The target was a nitroreductase from Actinomycetota.

Target sequence: MGVLTPLAVKVGSISWMPKLLPQIVKVDAAIQGVSGRRVSLLDIAGLPNIVMLVPGRKSGVPRLTRLLAVPSGENWLIAGSYFGGPTMPQWVFNVRAADEIEVRHSTSSGRFTPRELHDAERDAAWQELRSVWPNFDLYEKRTERLIPVFLLEPID

Starting minibinder sequence: MNLLEVLKKVYKDDPKIMKELEYVEKNGADDESLQREAFHSILKSLGVDDPKAIEQFFEMLLRYFKNQ

Modelled complex:
């Protein structure tokens, strides 16, 4: 019964984050630095998240991105929202070009195949993403571009 | 790790903010009211003009560090 208190705090906290973005980024970087990258602000907010390592499309240099990711069985769902901004996040282009990526979660890492979702499959995944991070609705309204959604499937 | 450690790392190059954080550390490192006042003062000085958003951010951080 009392286990719903953290959920209520998470929902209330979400709406304020875009207003404080520059300071949130700095605090997140400091938390990750002090914790040896074991803890991030997404963890503190109680939001599921991963680190993915994707080769840069132009440079070939691996790029490390921490982002919100919703577990879906053994898979992960991610979205290229960039807070509803008009500019596509660069990692989207890198993921589209990648045959496989490395995903790190907690103390584990593994290889995953990214698959961009479309039509009804995308719509169903979008509802899963919204259920974890309601601000995706705000991001969708703020942009004219369709926010890309990927399913990350583990490689055996 | 605690909230004051994090804030001191974030604002280490701002002497006015560091003075405020050092005051809290010296006079009430575990005093939530002092921490709250300093957090609000710091973010307001950085141009954040939404006290409700500042408070929600503070409460999220405070609750996490209390549960460590």
């Amino acid at each position: 019964m009392g286990v719903l208190t953290p959920l209520a705090v998470k929902v209330g906290s979400i709406s304020w984050m875009p207003k404080l973005l520059p300071q949130i980024v700095k605090v997140d970087a400091a938390i990750q630095g002090v914790s040896g990258r074991r803890v991030s602000l997404l963890d503190i907010a109680g939001l599921p998240n991963i680190v993915m390592l994707v080769p840069g499309r132009k440079s070939g240099v691996p790029r490390l991105t921490r982002l919100l990711a919703v577990p879906s069985g053994e898979n992960w769902l991610i979205a290229g929202s960039y807070f509803g901004g008009p500019t596509m996040p660069q990692w989207v282009f890198n993921v589209r070009a990648a045959d496989e990526i490395e995903v790190r979660h907690s103390t584990s890492s593994g290889r995953f195949t990214p698959r961009e979702l479309h039509d009804a499959e995308r719509d169903a995944a979008w509802q899963e993403l919204r259920s974890v991070w309601p601000n995706f609705d705000l991001y969708e309204k703020r942009t004219e571009r369709l926010i890309p959604v990927f399913l990350l499937e583990p490689i055996d | 790790m605690n909230l004051l450690e994090v804030l001191k790392k974030v604002y280490k190059d701002d002497p006015k903010i560091m003075k405020e954080l050092e005051y809290v550390e010296k006079n009430g490192a575990d005093d939530e009211s002092l921490q709250r006042e300093a957090f609000h003062s710091i973010l307001k000085s950085l141009g954040v003009d939404d006290p409700k958003a500042i408070e929600q951010f503070f409460e999220m951080l405070l609750r996490y560090f209390k549960n460590q």

All structures and binding outcomes described here were computed predictions, not measurements.

The first candidate carried D50V, in a binder loop where Asp50 formed a salt bridge with the target's Lys19. It ranked far worse than the starting design, which remained the baseline, and it could not be placed reliably on the target. Valine cannot pair with a lysine's charge, and its branched, nonpolar side chain may also have suited the loop poorly.

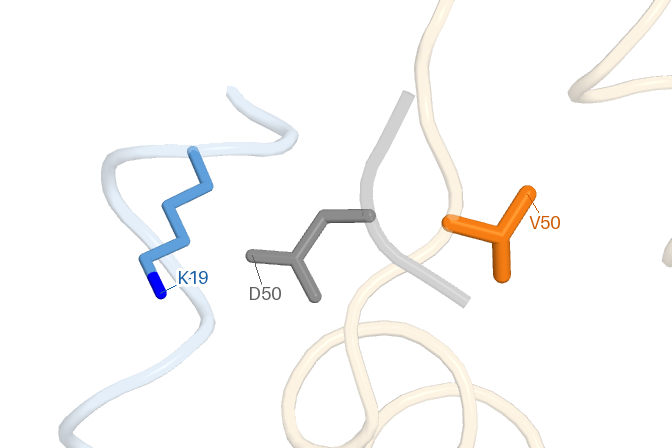
D50V laid onto the earlier pose near target Lys19, with the old side chain gray, the new one orange and the target blue. Only one of the repeated predictions is pictured each time, with dashes for its possible hydrogen bonds; some don't hold up in repeat predictions, and the text doesn't count them.

M1L changed the binder's first residue, a methionine resting against Ile31, Val34 and Ser35 of the target. The edit was predicted to be harmful and was dropped. No dependable binding arrangement emerged. Both side chains are hydrophobic, so the difference may have been shape: methionine is unbranched and reaches farther than leucine.

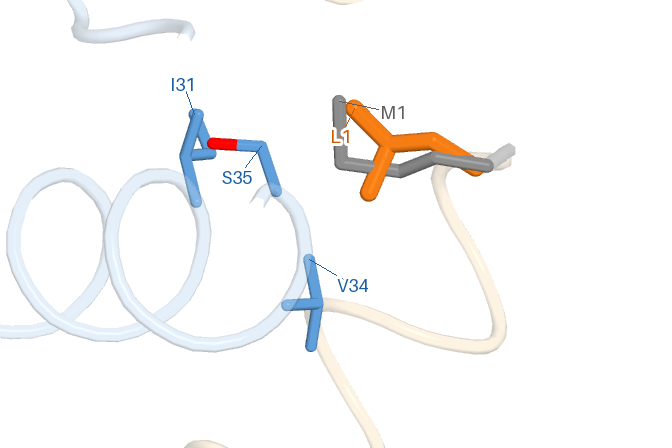
M1L beside target Ile31, Val34 and Ser35.

In the binder's fourth helix, Y64F removed the hydroxyl from a tyrosine that touched target Val39 and Ile44. This was predicted to be harmless, and the baseline stayed as it was. Phe64 kept both partners and added target Ile31, which binder Phe65 also reached, while binder Met60 lost target Ala45. The ring apparently mattered more than its hydroxyl.

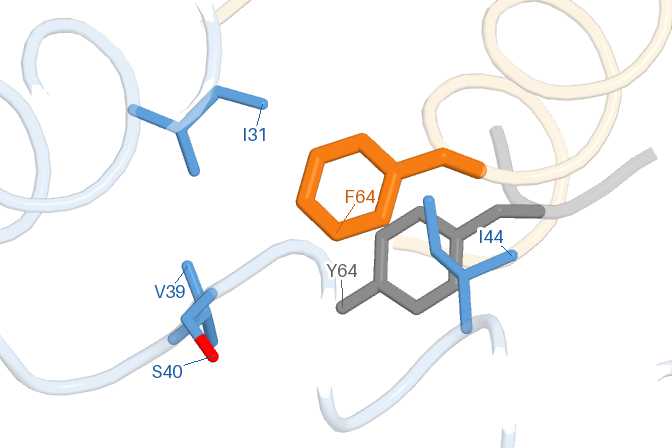
Y64F with target Ile31, Val39, Ser40 and Ile44.

Y11F made the same chemical change in the binder's first helix, where Tyr11 formed a hydrogen bond with target Gln23. The candidate ranked far worse, and its position on the target was uncertain. Phenylalanine lacks the group needed for that bond, which suggested that this particular hydroxyl helped to anchor the binder.

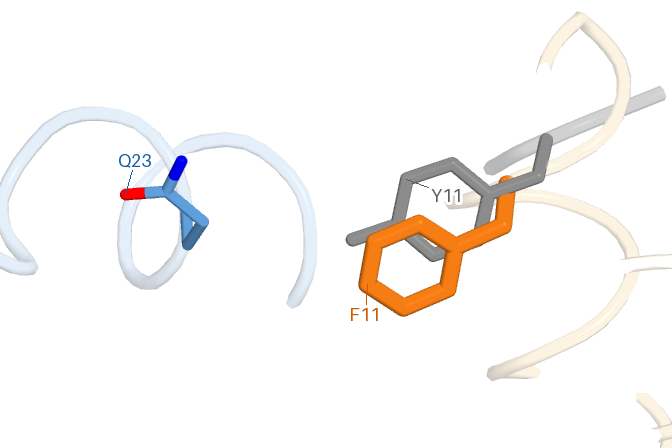
Y11F next to target Gln23.

Next came M60L in the fourth helix, where Met60 lay against the target's Trp16, Met17, Leu41, Ile44 and Ala45. It ranked better and became the baseline. Leu60 kept Ile44 but otherwise met a different set of target residues, the helical Leu4, Leu7, Ala8 and Val11.

Contacts shifted elsewhere too. Binder Leu46, Val48 and Asp50 gained target Gln23, Lys19 and Met17, respectively. Asp50 gave up its salt bridge, and binder Gln56 and Phe57 parted from target Trp16. Leucine probably offered a compact shape around which the target's small and aliphatic side chains could gather, and this arrangement evidently did not need the salt bridge.

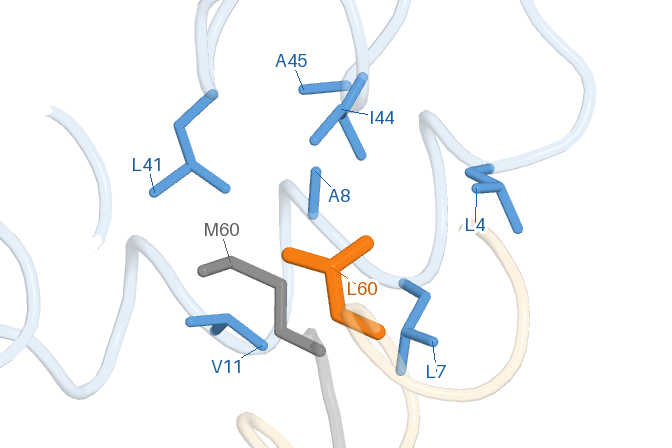
M60L among target Leu4, Leu7, Ala8, Val11, Leu41, Ile44 and Ala45.

E59R reversed the charge of the neighboring binder residue, Glu59, which only grazed target Leu7. The edit was predicted to be harmful. Arg59 found no consistent partner. Binder Val48 and Asp50 lost target Lys19 and Met17, binder Ala53 traded target Ile14 for Trp16, and binder Phe57 picked up target Leu20 and Gln23. The charge reversal may have disturbed the fit indirectly, but the contacts did not show how.

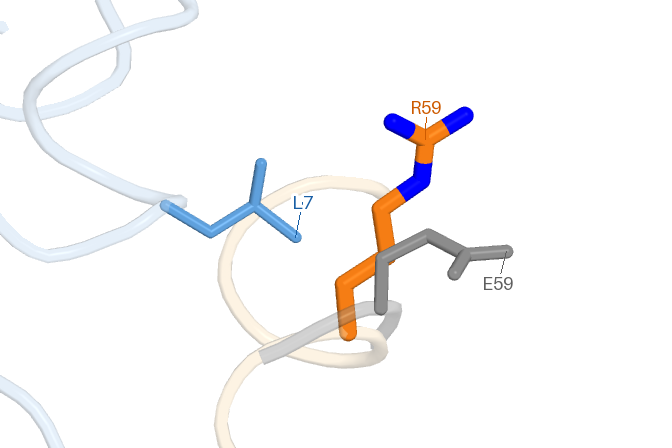
E59R near target Leu7.

Y11F was then tried on the baseline containing Leu60, in which binder Tyr11 still bonded to target Gln23. Again it ranked far worse, with no trustworthy placement. The hydroxyl seemed to remain important after the packing elsewhere had been rearranged.

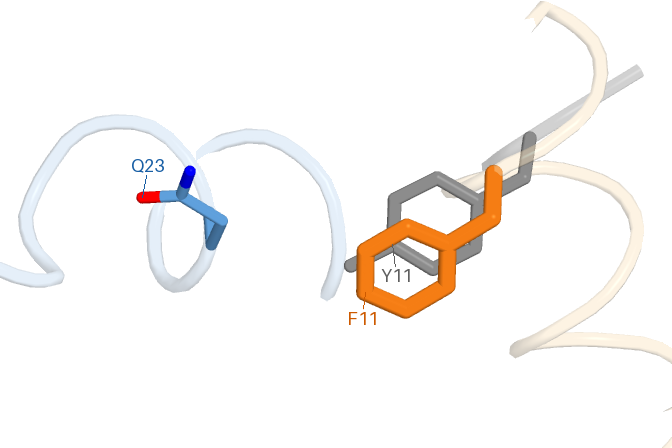
Y11F on the Leu60 design, with target Gln23.

L60I exchanged binder Leu60 for its isomer, amid target Leu4, Leu7, Ala8, Val11 and Ile44. This was predicted to be very harmful, and the complex could not be modelled with confidence. Isoleucine branches right next to the backbone, which probably put its bulk where this site had little room and may have suited the helix less well. Equal size and hydrophobicity did not make the two interchangeable.

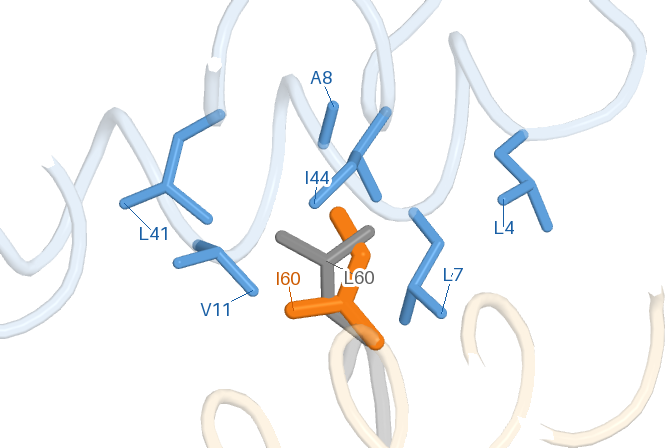
L60I among target Leu4, Leu7, Ala8, Val11, Leu41 and Ile44.

Y64W enlarged the ring of binder Tyr64, which by then touched target Leu4, Val39 and Ile44. The ranking hardly moved, so tyrosine stayed. Trp64 met the same residues. Together with Y64F, this suggested a patch that accepted aromatic rings of different sizes without rewarding extra area.

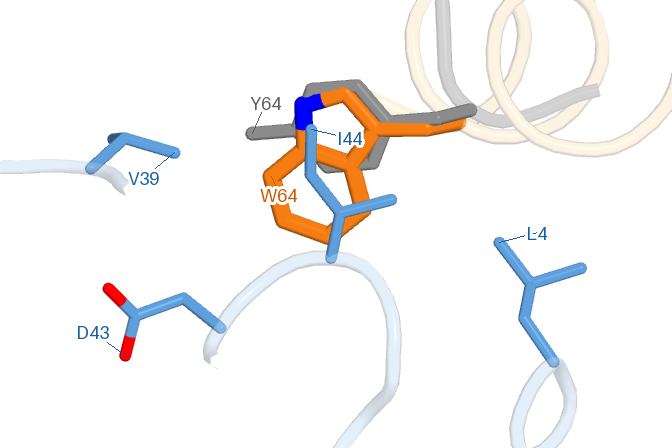
Y64W with target Leu4, Val39, Asp43 and Ile44.

Back in the first helix, V10M lengthened a binder side chain that sat against target Lys26 and Val27. The candidate ranked far worse and gave no reliable contacts to inspect. Where two helices lie close together, a longer side chain can prop them apart, and methionine may have done so here.

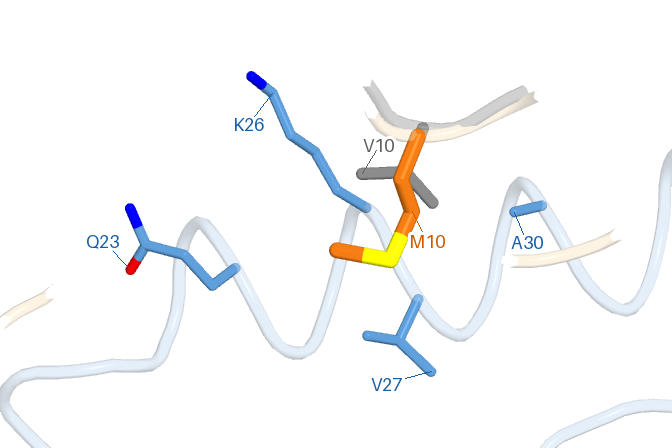
V10M facing target Gln23, Lys26, Val27 and Ala30.

F57L replaced a ring in the binder's fourth helix that covered target Ile24 and Val27. The edit was predicted to be strongly harmful, leaving the binding arrangement unresolved. Leucine is also hydrophobic, but it probably lacked the reach and broad face needed to fill the space over these residues.

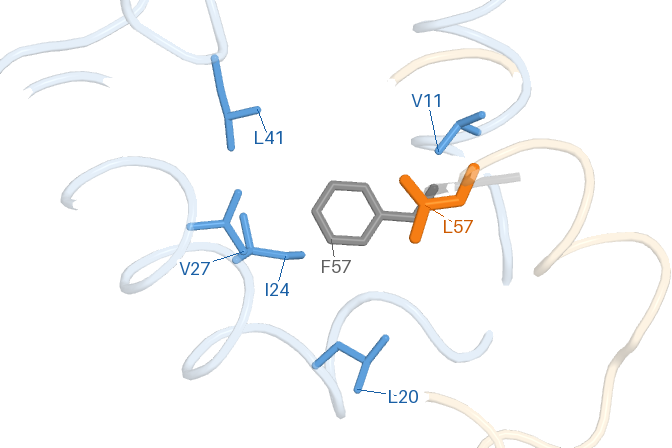
F57L with target Val11, Leu20, Ile24, Val27 and Leu41.

With Y11L, an aliphatic side chain took the place of binder Tyr11, the hydrogen-bond partner of target Gln23. It ranked far worse than the baseline and had no convincing position on the target. Leucine and phenylalanine differ in shape, but neither side chain can form a hydrogen bond, so the missing bond was the simplest explanation for both.

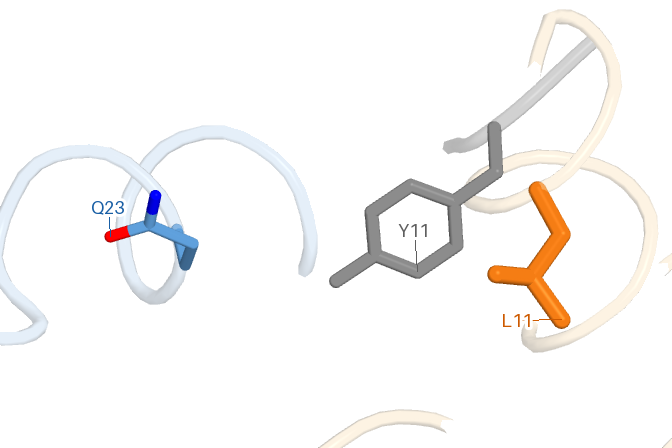
Y11L next to target Gln23.

V10A trimmed binder Val10, which contacted target Lys26 and Val27, to a single methyl group. The edit was predicted to be helpful and joined M60L in the baseline. Ala10 kept Lys26, while nearby binder residues Val6, Lys9 and Tyr11 gained target Ala30, Gly33 and Lys26, respectively. The smaller residue probably let the first helix settle closer to the target, a reading that also fitted the result with methionine. The benefit of an edit could thus lie in what it allowed its neighbors to do.

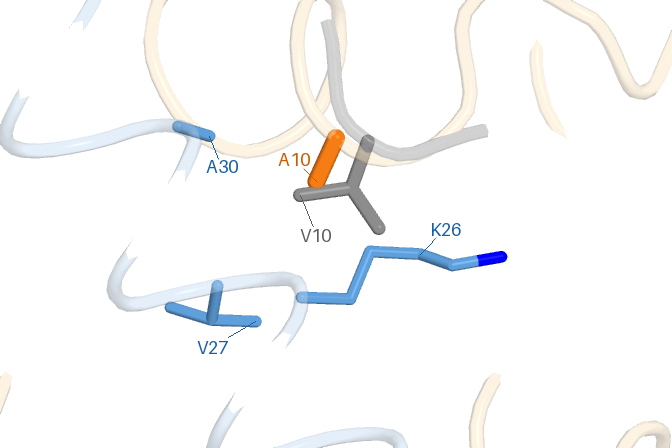
V10A facing target Lys26, Val27 and Ala30.

Y64M put a flexible chain where the binder's tyrosine ring met target Leu4, Val39 and Ile44. This candidate ranked far worse. Met64 touched target Ile31 and Ile44 but neither Leu4 nor Val39. Although binder Gln56 gained target Ile14, binder Leu60 lost target Leu4 and Ile44, and binder Met1 lost target Ser35. Since phenylalanine and tryptophan had been tolerated, a flat, rigid ring seemed to support the surrounding packing as well as its own.

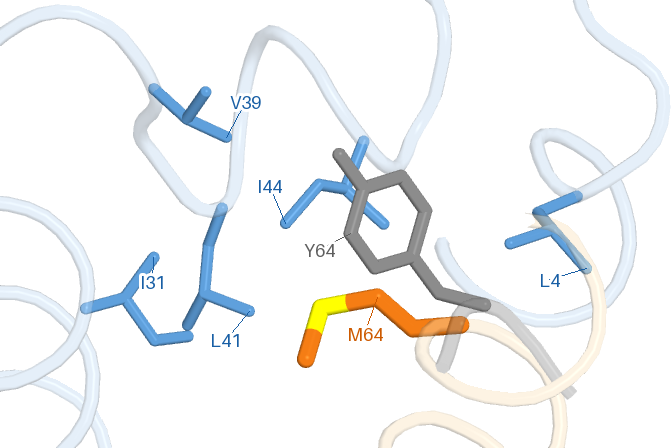
Y64M with target Leu4, Ile31, Val39, Leu41 and Ile44.

Q56L replaced a polar residue in the binder's fourth helix that leaned on target Lys10. The candidate ranked better and was carried forward as the baseline. Leu56 retained Lys10 and added target Ile14. Lysine has a long hydrocarbon stem beneath its charged tip, and together with the isoleucine it probably presented a surface better matched to leucine than to glutamine's amide.

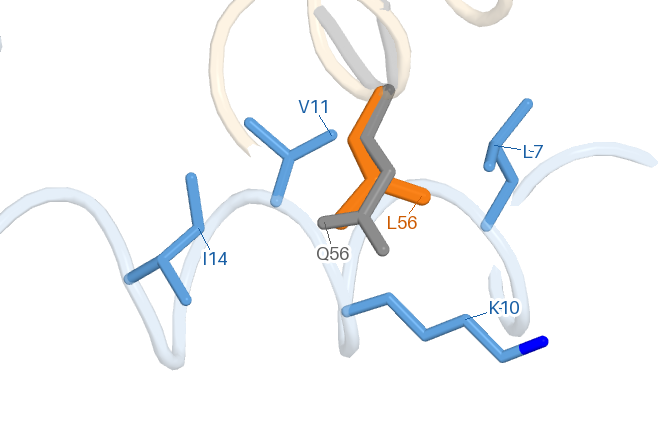
Q56L beside target Leu7, Lys10, Val11 and Ile14.

V6F introduced a ring into the binder's first helix, where Val6 touched target Ala30 and Ile31. It was predicted to be very harmful, and no dependable complex resulted. Position 6 lay one turn from Ala10 on the same helical face, so added bulk probably obstructed the same close approach.

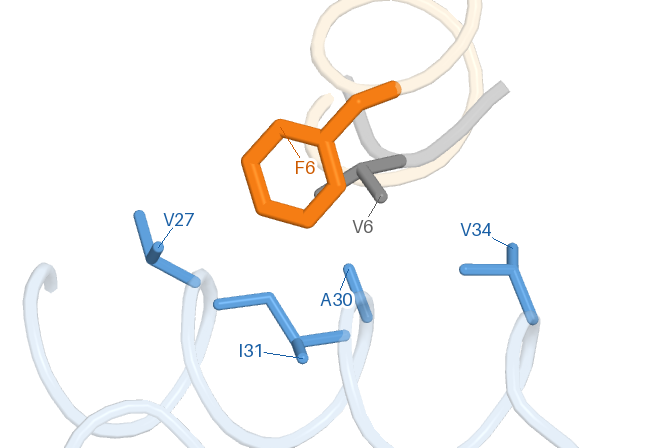
V6F facing target Val27, Ala30, Ile31 and Val34.

A53E placed a charge in the fourth helix, where binder Ala53 rested on target Ile14. It ranked worse and was not kept. Glu53 held Ile14 and reached target Trp16, and binder Phe57 gained target Val11. However, binder Leu43, Val48 and Asp50 lost target Gln23, Lys19 and Met17, respectively. Making room for a longer, charged side chain in nonpolar surroundings may have displaced the adjoining loop and helix.

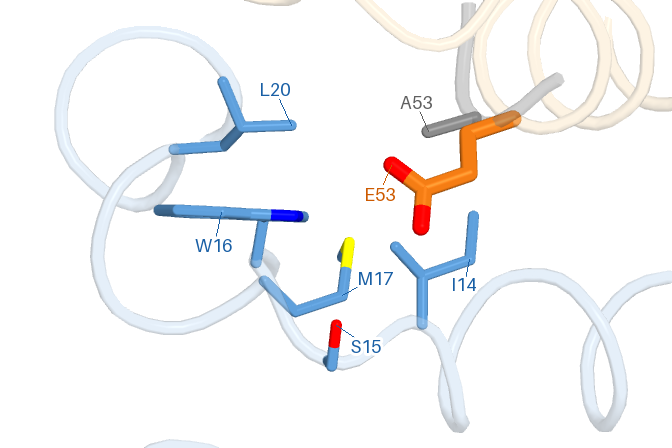
A53E with target Ile14, Ser15, Trp16, Met17 and Leu20.

A53L changed that same alanine, still against target Ile14, to a larger nonpolar residue. The candidate ranked far worse, and its placement was unreliable. Because both glutamate and leucine ranked below alanine, limited space was a likelier explanation than charge alone.

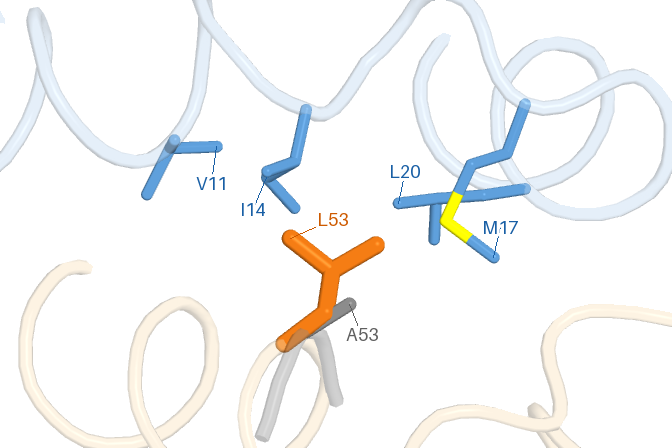
A53L laid onto the earlier pose, with target Val11, Ile14, Met17 and Leu20.

The best design overall was V10A/Q56L/M60L, which ranked far better than the start and had a confidently predicted interface.

Final sequence: MNLLEVLKKAYKDDPKIMKELEYVEKNGADDESLQREAFHSILKSLGVDDPKAIELFFELLLRYFKNQ

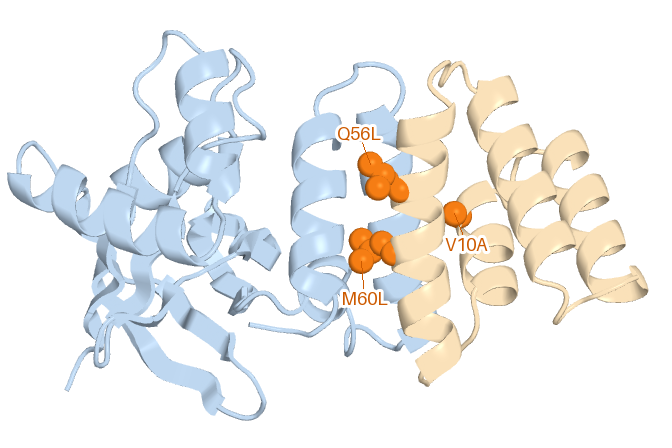
The final complex, with the target pale blue, the binder pale orange and the V10A/Q56L/M60L side chains as orange spheres.

Against this target, the predictions favored a largely hydrophobic binder face with closely matched side-chain shapes. On the binder's fourth helix, that meant leucine at position 60 against target Leu4, Leu7, Ala8, Val11 and Ile44, leucine at 56 against target Lys10 and Ile14, and phenylalanine at 57 over target Ile24 and Val27. Position 64 called for an aromatic ring beside target Val39 and Ile44, with tyrosine, phenylalanine and tryptophan all acceptable.

Other binder positions did best when small: alanine at 10 and 53, and valine at 6. The predictions also favored keeping the binder's Met1, its loop residue Asp50, and Tyr11 with its hydrogen bond to target Gln23. They argued against extra bulk at 6, 10 or 53, isoleucine at 60, arginine at 59, and the loss of either the hydroxyl at 11 or the rings at 57 and 64.